Researcher: The target is an RNA polymerase sigma-70 region 4 domain-containing protein from the bacterial candidate phyla: MAKKWSEEDMGFLRNNFLYRSNGELAKHFGVTRKSIETKLRRMGLKRGDKLPRNRVETRKRLSAAQEQRLRKQAIKLLEAGLKSISIGKKKEAKWQLARVIREYPDIVDIASVAREYMQRLKTE

The starting design is a 75-residue minibinder: SEADKKAYNIQRKLMRMRANVEKVSLEEFREFARQMRAVLEEARKLPESDYRLALGLFYNLVAAARSVFRRKAAQ

Predicted complex (target, then binder):
């Protein structure tokens, strides 16, 4: 029986496929690795020929305390960037988002949001 | 814009919940989970691209919440 992929499921795949292995994704959804491979292919999601060295699966893990400290810092900076957007201060927003991306690459969910908003600012 | 502020507030809520999940006690987890679901329901009303961002934040929060709950329940 094929899994029915909800919009929520597809959103998770789009936001996480670069940062989690097919095995991890399969475990998350309770499906086989092949099911994940097939679904990613059908969605057009490709990882490229080489994985970045800073992907979670290829790096040493941060301690829980280190991750939490960095996460708080990343969130504060991202919030400032998003606030700058909301009040029309594009220069400040771009600078703050760029800092999130450069300084907190290991806080992947926060960096992903920063990249999306940076792209929106560039395309207007 | 008002739509951008709505999206921002929802995304901010999810980020702050994620930042505080380690502090949630076992007694508080039922209410915390209820709040997570409520924020997701508000996010469903957003434009697709904003909802997609909120959904990514939501799933990372769910994963973290499950990990914290298991750890505290085993103590």

How does it sit?

Modeller: Every structure and outcome here is a prediction, with no binding measurements behind it. The binder's first helix lies along the target from Q68 to L82, with binder M15 against target I75, L78 and I110. Its third helix covers target D109 to R120 and also reaches target E8.

Researcher: Take A19R as the start of a candidate, together with L57A. With A19->R + L57->A, we change an alanine whose backbone hydrogen-bonds to target Q68 and a leucine resting on target V113. What happens?

Modeller: It ranks far lower than the start, which remains the reference, our best design so far. No reliable pose emerges. Lost hydrophobic contact or crowding by arginine could be responsible.

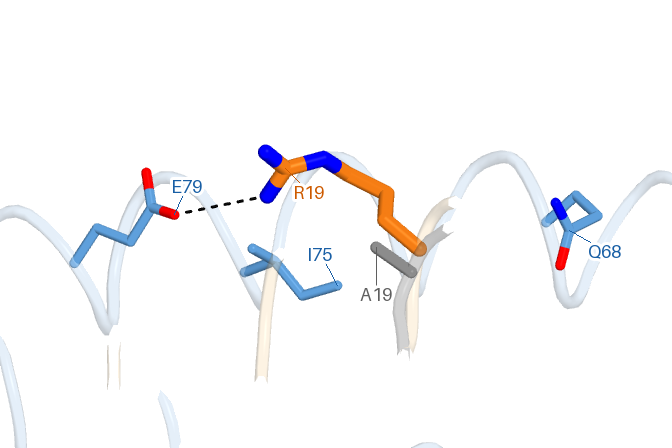
A19->R near target Q68, I75 and E79, with the old side chain gray, the new one orange and target residues blue. Only one of the repeated predictions is pictured each time, with dashes for its possible hydrogen bonds; the text follows the consensus of the predictions, so the two can differ.

Researcher: R52->S + L57->M? Binder R52 sits near another positive charge, target R14, and L57 touches target V113.

Modeller: The predicted effect is strongly negative, and the placement is uncertain. Removing a likely repulsion is not enough here. Both candidates replace L57, hinting that its shape matters.

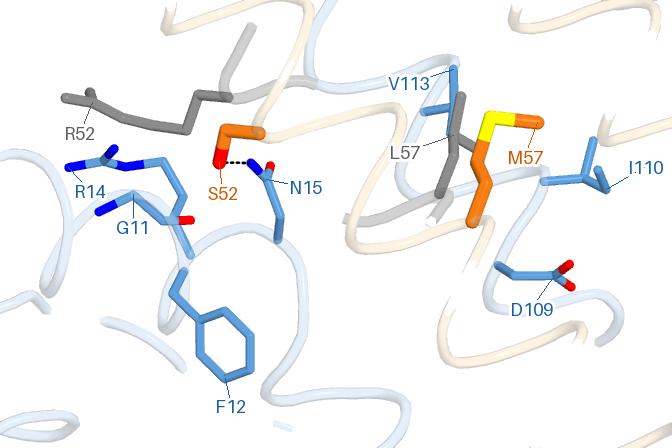
R52->S + L57->M near target R14, D109, I110 and V113.

Researcher: What about Y8->K + R12->K, where the tyrosine leans on target L82 and the arginine on target E79?

Modeller: Predicted affinity is much lower, without a dependable pose. Position 12 keeps its charge, so I suspect the loss of a ring beside a hydrophobic residue, though either substitution could contribute.

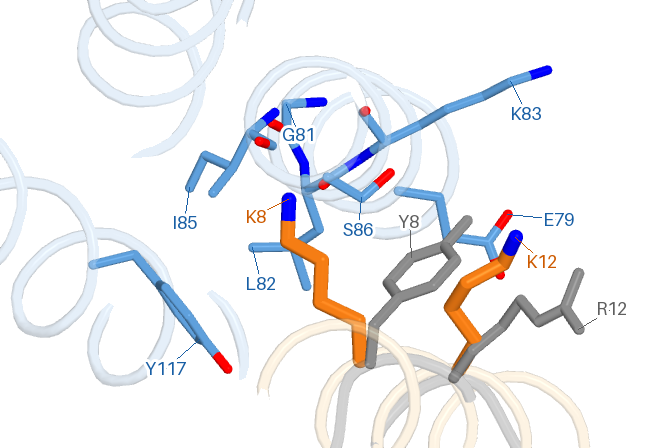
Y8->K + R12->K overlaid on the reference pose, near target E79, L82 and Y117.

Researcher: And E22->N + R52->V? Binder E22 grazes target Q68, and R52 neighbours target R14.

Modeller: This also ranks far lower and has no clear pose. The original contacts offer little explanation.

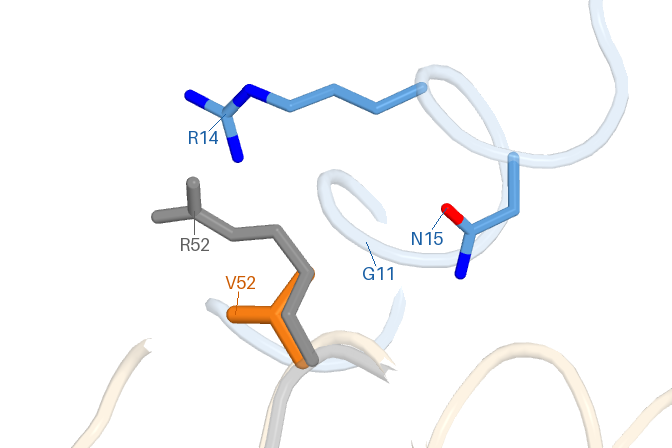
R52->V overlaid on the reference pose, near target G11, R14 and N15.

Researcher: In R16->H + Y51->Q, the arginine forms a salt bridge with target E79, while the tyrosine has no stable partner.

Modeller: The predicted effect is strongly positive, making this the reference. H16 hydrogen-bonds to target E79, and Q51 has no lasting contact either. The binder shifts, and its S49 loses a hydrogen bond to target R120. These contacts don't account for so large a gain.

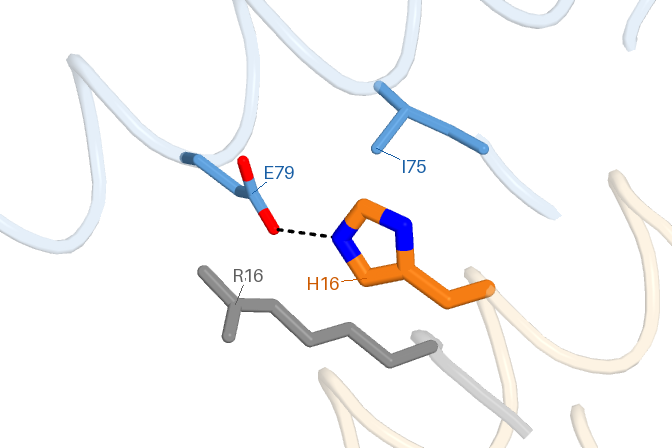
R16->H beside target I75 and E79.

Researcher: How does L53->A + N60->Q fare? Binder L53 nestles against target V113, E116 and Y117, and N60 against target D109.

Modeller: It ranks far below the reference, with no trustworthy pose. Alanine probably leaves that patch poorly covered, although the longer glutamine may also interfere.

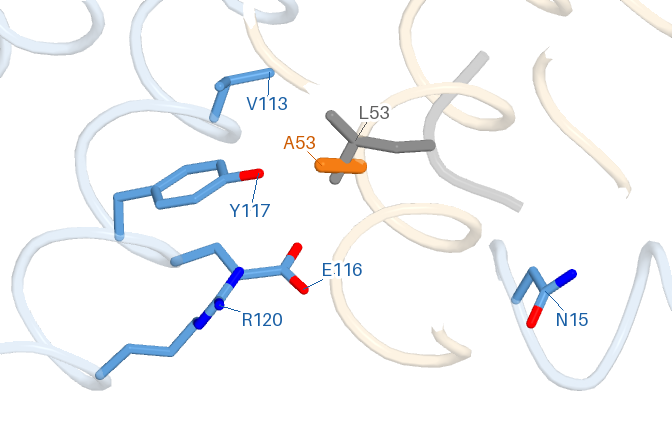
L53->A near target V113, E116 and Y117.

Researcher: Consider Q11->L + S49->A. The glutamine touches and hydrogen-bonds to target Y117, and the serine now only brushes target R120.

Modeller: Predicted affinity is higher, and both substitutions carry forward. L11 rests on target Y117, while A49 remains peripheral. In the shifted pose, binder R18 trades a salt bridge with target E67 for a hydrogen bond to Q68, and binder N60 bonds to target R71. Leucine may suit the aromatic surface because it buries no polar group.

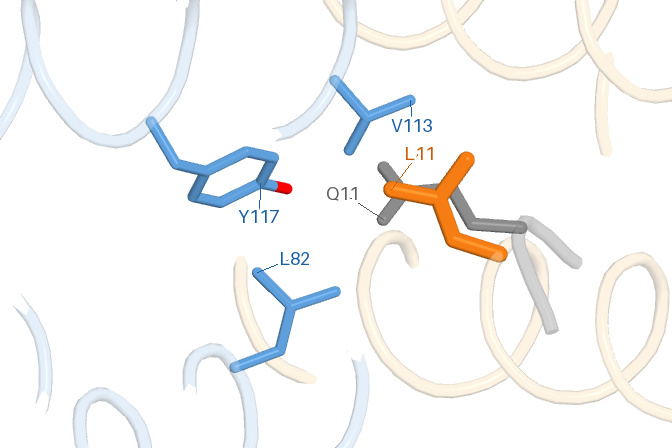
Q11->L near target L82, V113 and Y117.

Researcher: Then L11->F + R18->F? Binder L11 contacts target Y117. R18 bonds to target Q68 and lies against I75 and the similarly charged R71.

Modeller: The predicted effect is negative and large. F11 reaches target L82, V113 and Y117, and F18 keeps R71 and I75. But the binder moves, losing its hydrogen bonds to target Q68 and R71. The rings may be too bulky for the earlier arrangement.

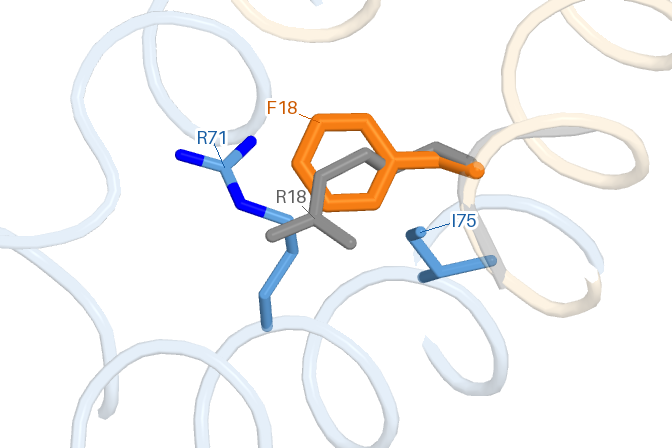
R18->F beside target R71 and I75, with the old binder overlaid on the new pose.

Researcher: What of L53->I + Y59->N? The leucine covers target V113, E116 and Y117, and the tyrosine by now has no consistent contact.

Modeller: This ranks higher and becomes the reference. I53 covers the same patch, and N59 hydrogen-bonds to the backbone of target H28. The pose shifts, bringing binder S1 and D4 onto target S86 while R18 lets go of target Q68. Isoleucine's branching or the new bonds could explain the gain.

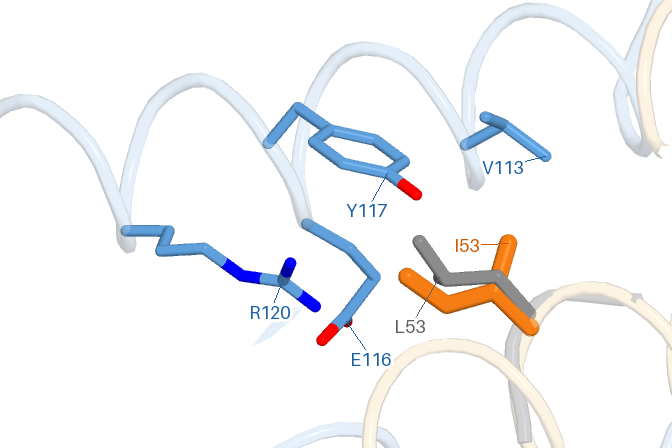
L53->I near target V113, E116 and Y117, with the old binder overlaid on the new pose.

Researcher: K5->A + A19->E? The lysine skims target S86, and the alanine's backbone bonds to target Q68.

Modeller: Predicted affinity is about the same, so the reference stands. E19 keeps the backbone bond and adds contact with target K72 and I75, while A5 stays marginal. Position 19 seems to have spare room.

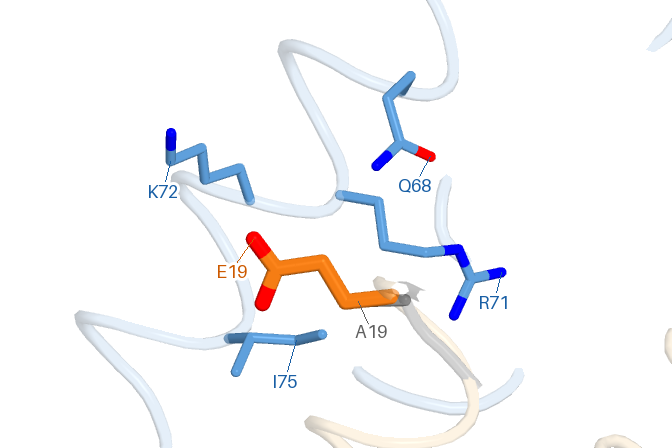
A19->E near target Q68, K72 and I75.

Researcher: With R12->M + D50->W, we replace residues salt-bridged to target E79 and R120, respectively. D50 also hydrogen-bonds to target Y117.

Modeller: It ranks much lower. M12 still touches target E79, and W50 lies on target Y117 and R120, but those polar bonds vanish and the binder slips from target S86. Bulk seems a poor replacement for complementary charge.

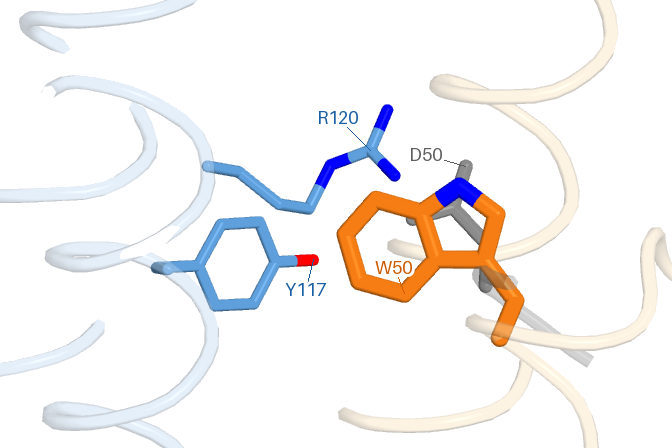
D50->W beside target Y117 and R120.

Researcher: H16->R + N59->Y restores starting residues. The histidine bonds to target E79, and the asparagine to the backbone of target H28.

Modeller: The predicted effect is neutral, and the reference is kept. R16 takes over the salt bridge to target E79 from binder R12, while Y59 settles against target H28, F29 and G30. So neither H16 nor N59 looks essential, despite arriving with earlier gains.

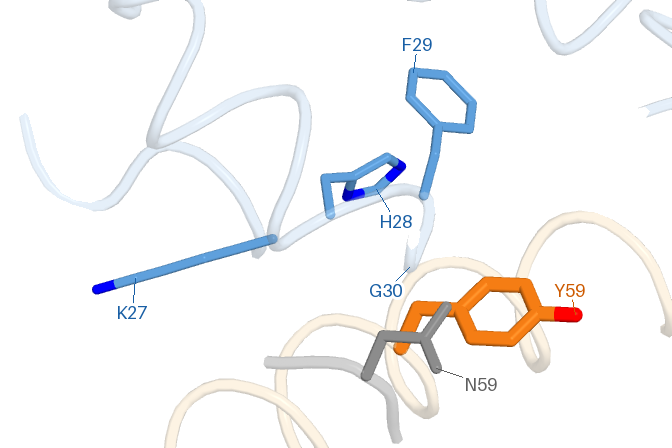
N59->Y near target H28, F29 and G30.

Researcher: What about A7->E + R12->L? The alanine is at the edge of target Y117, and the arginine pairs with target E79.

Modeller: Predicted affinity is far lower. E7 gains a hydrogen bond to target Y117 and a salt bridge with R120, but L12 merely touches target E79, and the binder shifts off target S86. The acidic E79 probably needs a positive partner.

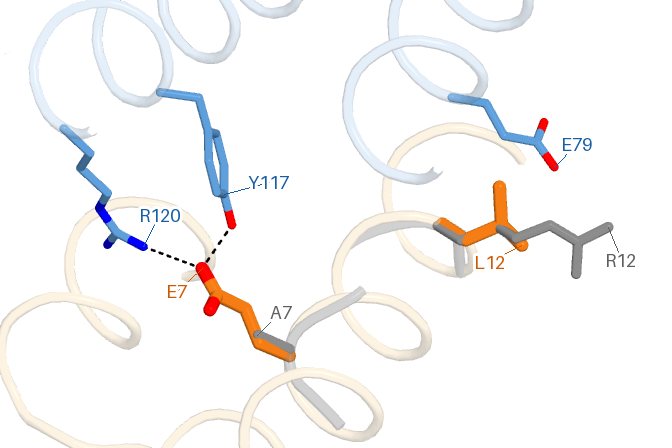
A7->E + R12->L near target E79, Y117 and R120, with the old binder overlaid on the new pose.

Researcher: And Y8->R + D50->W? Binder Y8 spans target E79, L82 and K83, while D50 bonds to target Y117 and R120.

Modeller: That ranks far lower, with no convincing pose. Each substitution echoes an earlier loss, putting charge beside target L82 or removing R120's acidic partner, so I can't separate them.

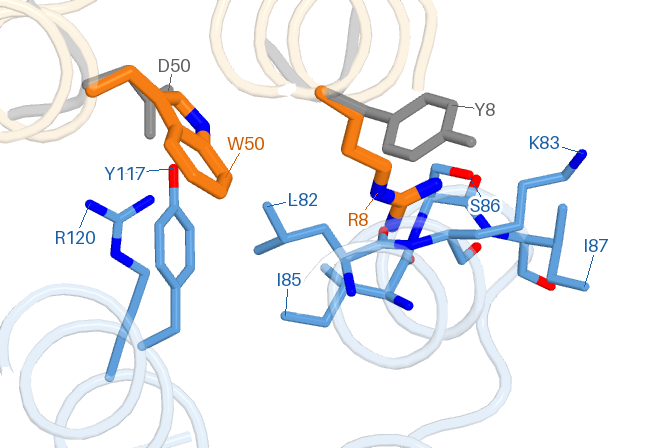
Y8->R + D50->W overlaid on the reference pose, near target L82, K83, Y117 and R120.

Researcher: How about A19->L + L55->M? Binder A19 has its backbone bond to target Q68, and L55 hardly reaches target H28.

Modeller: The ranking is essentially unchanged, as is the reference. L19 retains the bond and meets target R71, K72 and I75. M55 finds no regular partner, and binder N59 loses target H28. Again, extra contact at position 19 brings no net gain.

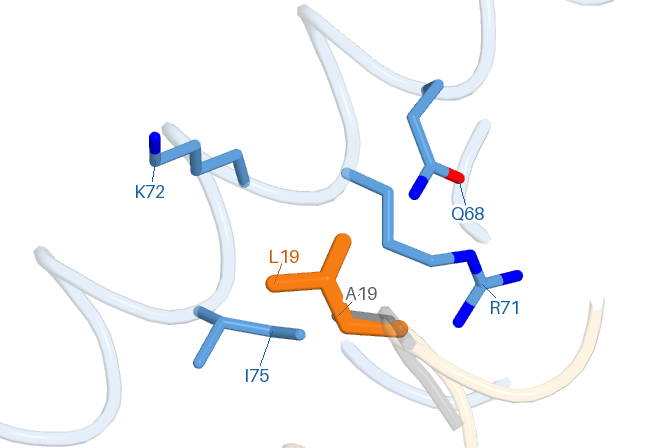
A19->L near target Q68, R71, K72 and I75.

Researcher: I53->L + L55->Q? The isoleucine sits on target V113, E116 and Y117, and the leucine glances off target H28.

Modeller: The predicted effect is negative. L53 touches the same residues and Q55 none consistently, but the pose moves, parting binder D4 from target S86 and N59 from target H28. This fits a preference for isoleucine, though Q55 may share responsibility.

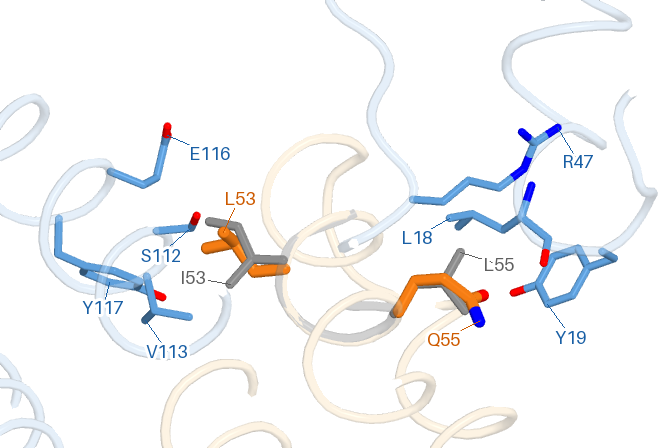
I53->L + L55->Q near target Y19, V113, E116 and Y117, with the old binder overlaid on the new pose.

Researcher: Consider Y8->F + A49->D. The tyrosine lies across target E79, L82 and K83, and the alanine just brushes target R120.

Modeller: It ranks about level and doesn't displace the reference. F8 contacts target L82, I85, S86 and Y117, while D49 remains on the fringe. Binder S1 and D4 leave target S86. The ring at position 8 apparently matters more than its hydroxyl.

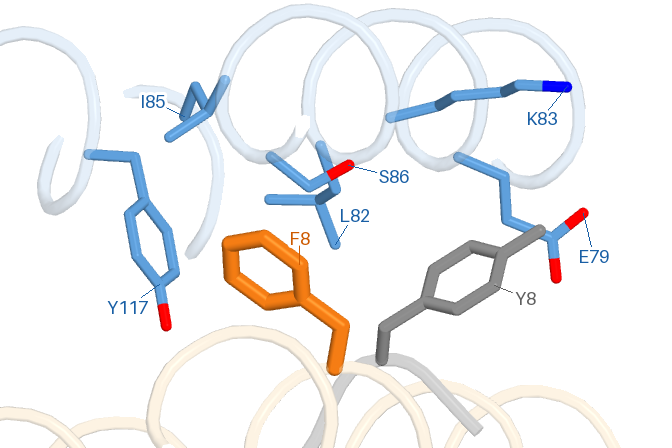
Y8->F near target L82, I85, S86 and Y117.

Researcher: What does M15->F + D50->S do? The methionine fits against target I75, L78 and I110, and the aspartate bonds to target Y117 and R120.

Modeller: Predicted affinity is much lower. F15 additionally touches target E79 and L82, the pose shifts, and S50 scarcely reaches its former partners. A rigid ring may fit less well than flexible methionine, but the lost salt bridge could be enough.

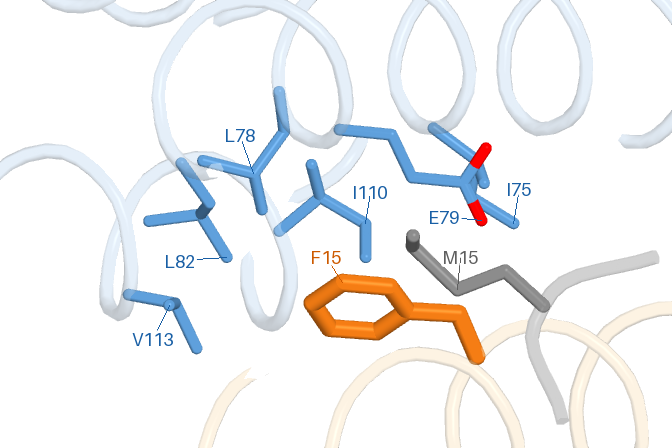
M15->F near target I75, L78, L82 and I110.

Researcher: And D4->E + R52->N? Binder D4 rests on target S86, and R52 now lies against target E8.

Modeller: It ranks lower. Neither new residue holds a contact, and the hydrogen bonds from binder D50 to target Y117 and N59 to target H28 disappear. Arginine's reach may help seat the third helix.

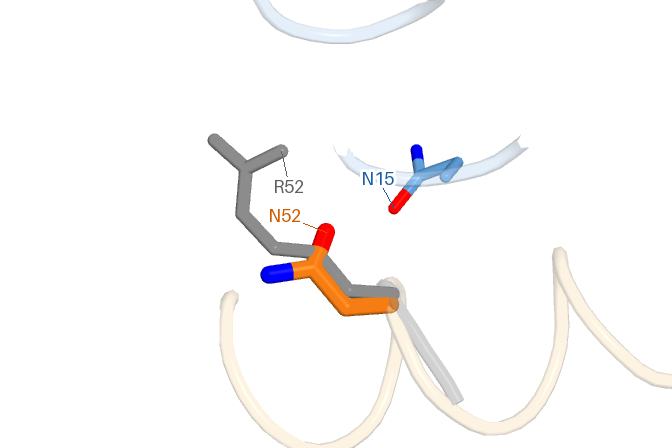
R52->N near target N15, with the old binder overlaid on the new pose.

Researcher: Which design is best overall?

Modeller: The one carrying Q11->L + R16->H + S49->A + Y51->Q + L53->I + Y59->N. It ranks far higher than the start and has a confidently predicted interface: SEADKKAYNILRKLMHMRANVEKVSLEEFREFARQMRAVLEEARKLPEADQRIALGLFNNLVAAARSVFRRKAAQ

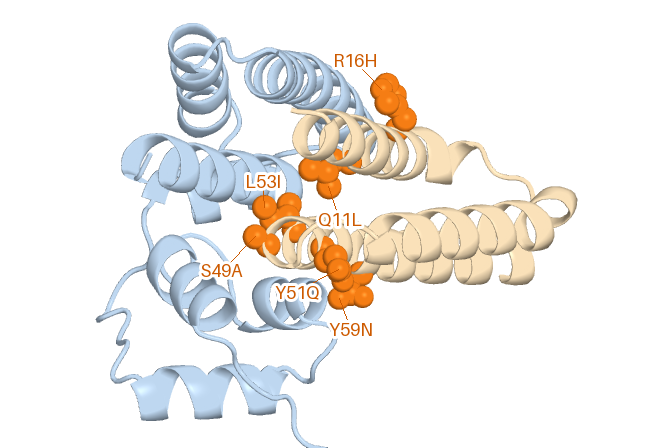
The whole final complex, with the target pale blue, the binder pale orange and side chains that differ from the start as orange spheres.

Researcher: What does this target want from a binder?

Modeller: Substitutions came in pairs, so individual preferences are inferred. The predictions favor a well-fitted hydrophobic centre: an aromatic ring at binder position 8 against target L82, L11 against target Y117, M15 against target I75, L78 and I110, and I53 and L57 over target V113.

Around it they favor complementary charges, with binder R12 facing target E79 and D50 facing target R120, along with a long R52 near target E8. Every candidate replacing one of these ranks lower. Binder positions 16, 19, 49 and 59 look more tolerant.

They argue against positive charge at binder position 8, shrinking 53 or 57, introducing rings at 11, 15 or 18, and trading salt bridges for hydrophobic bulk.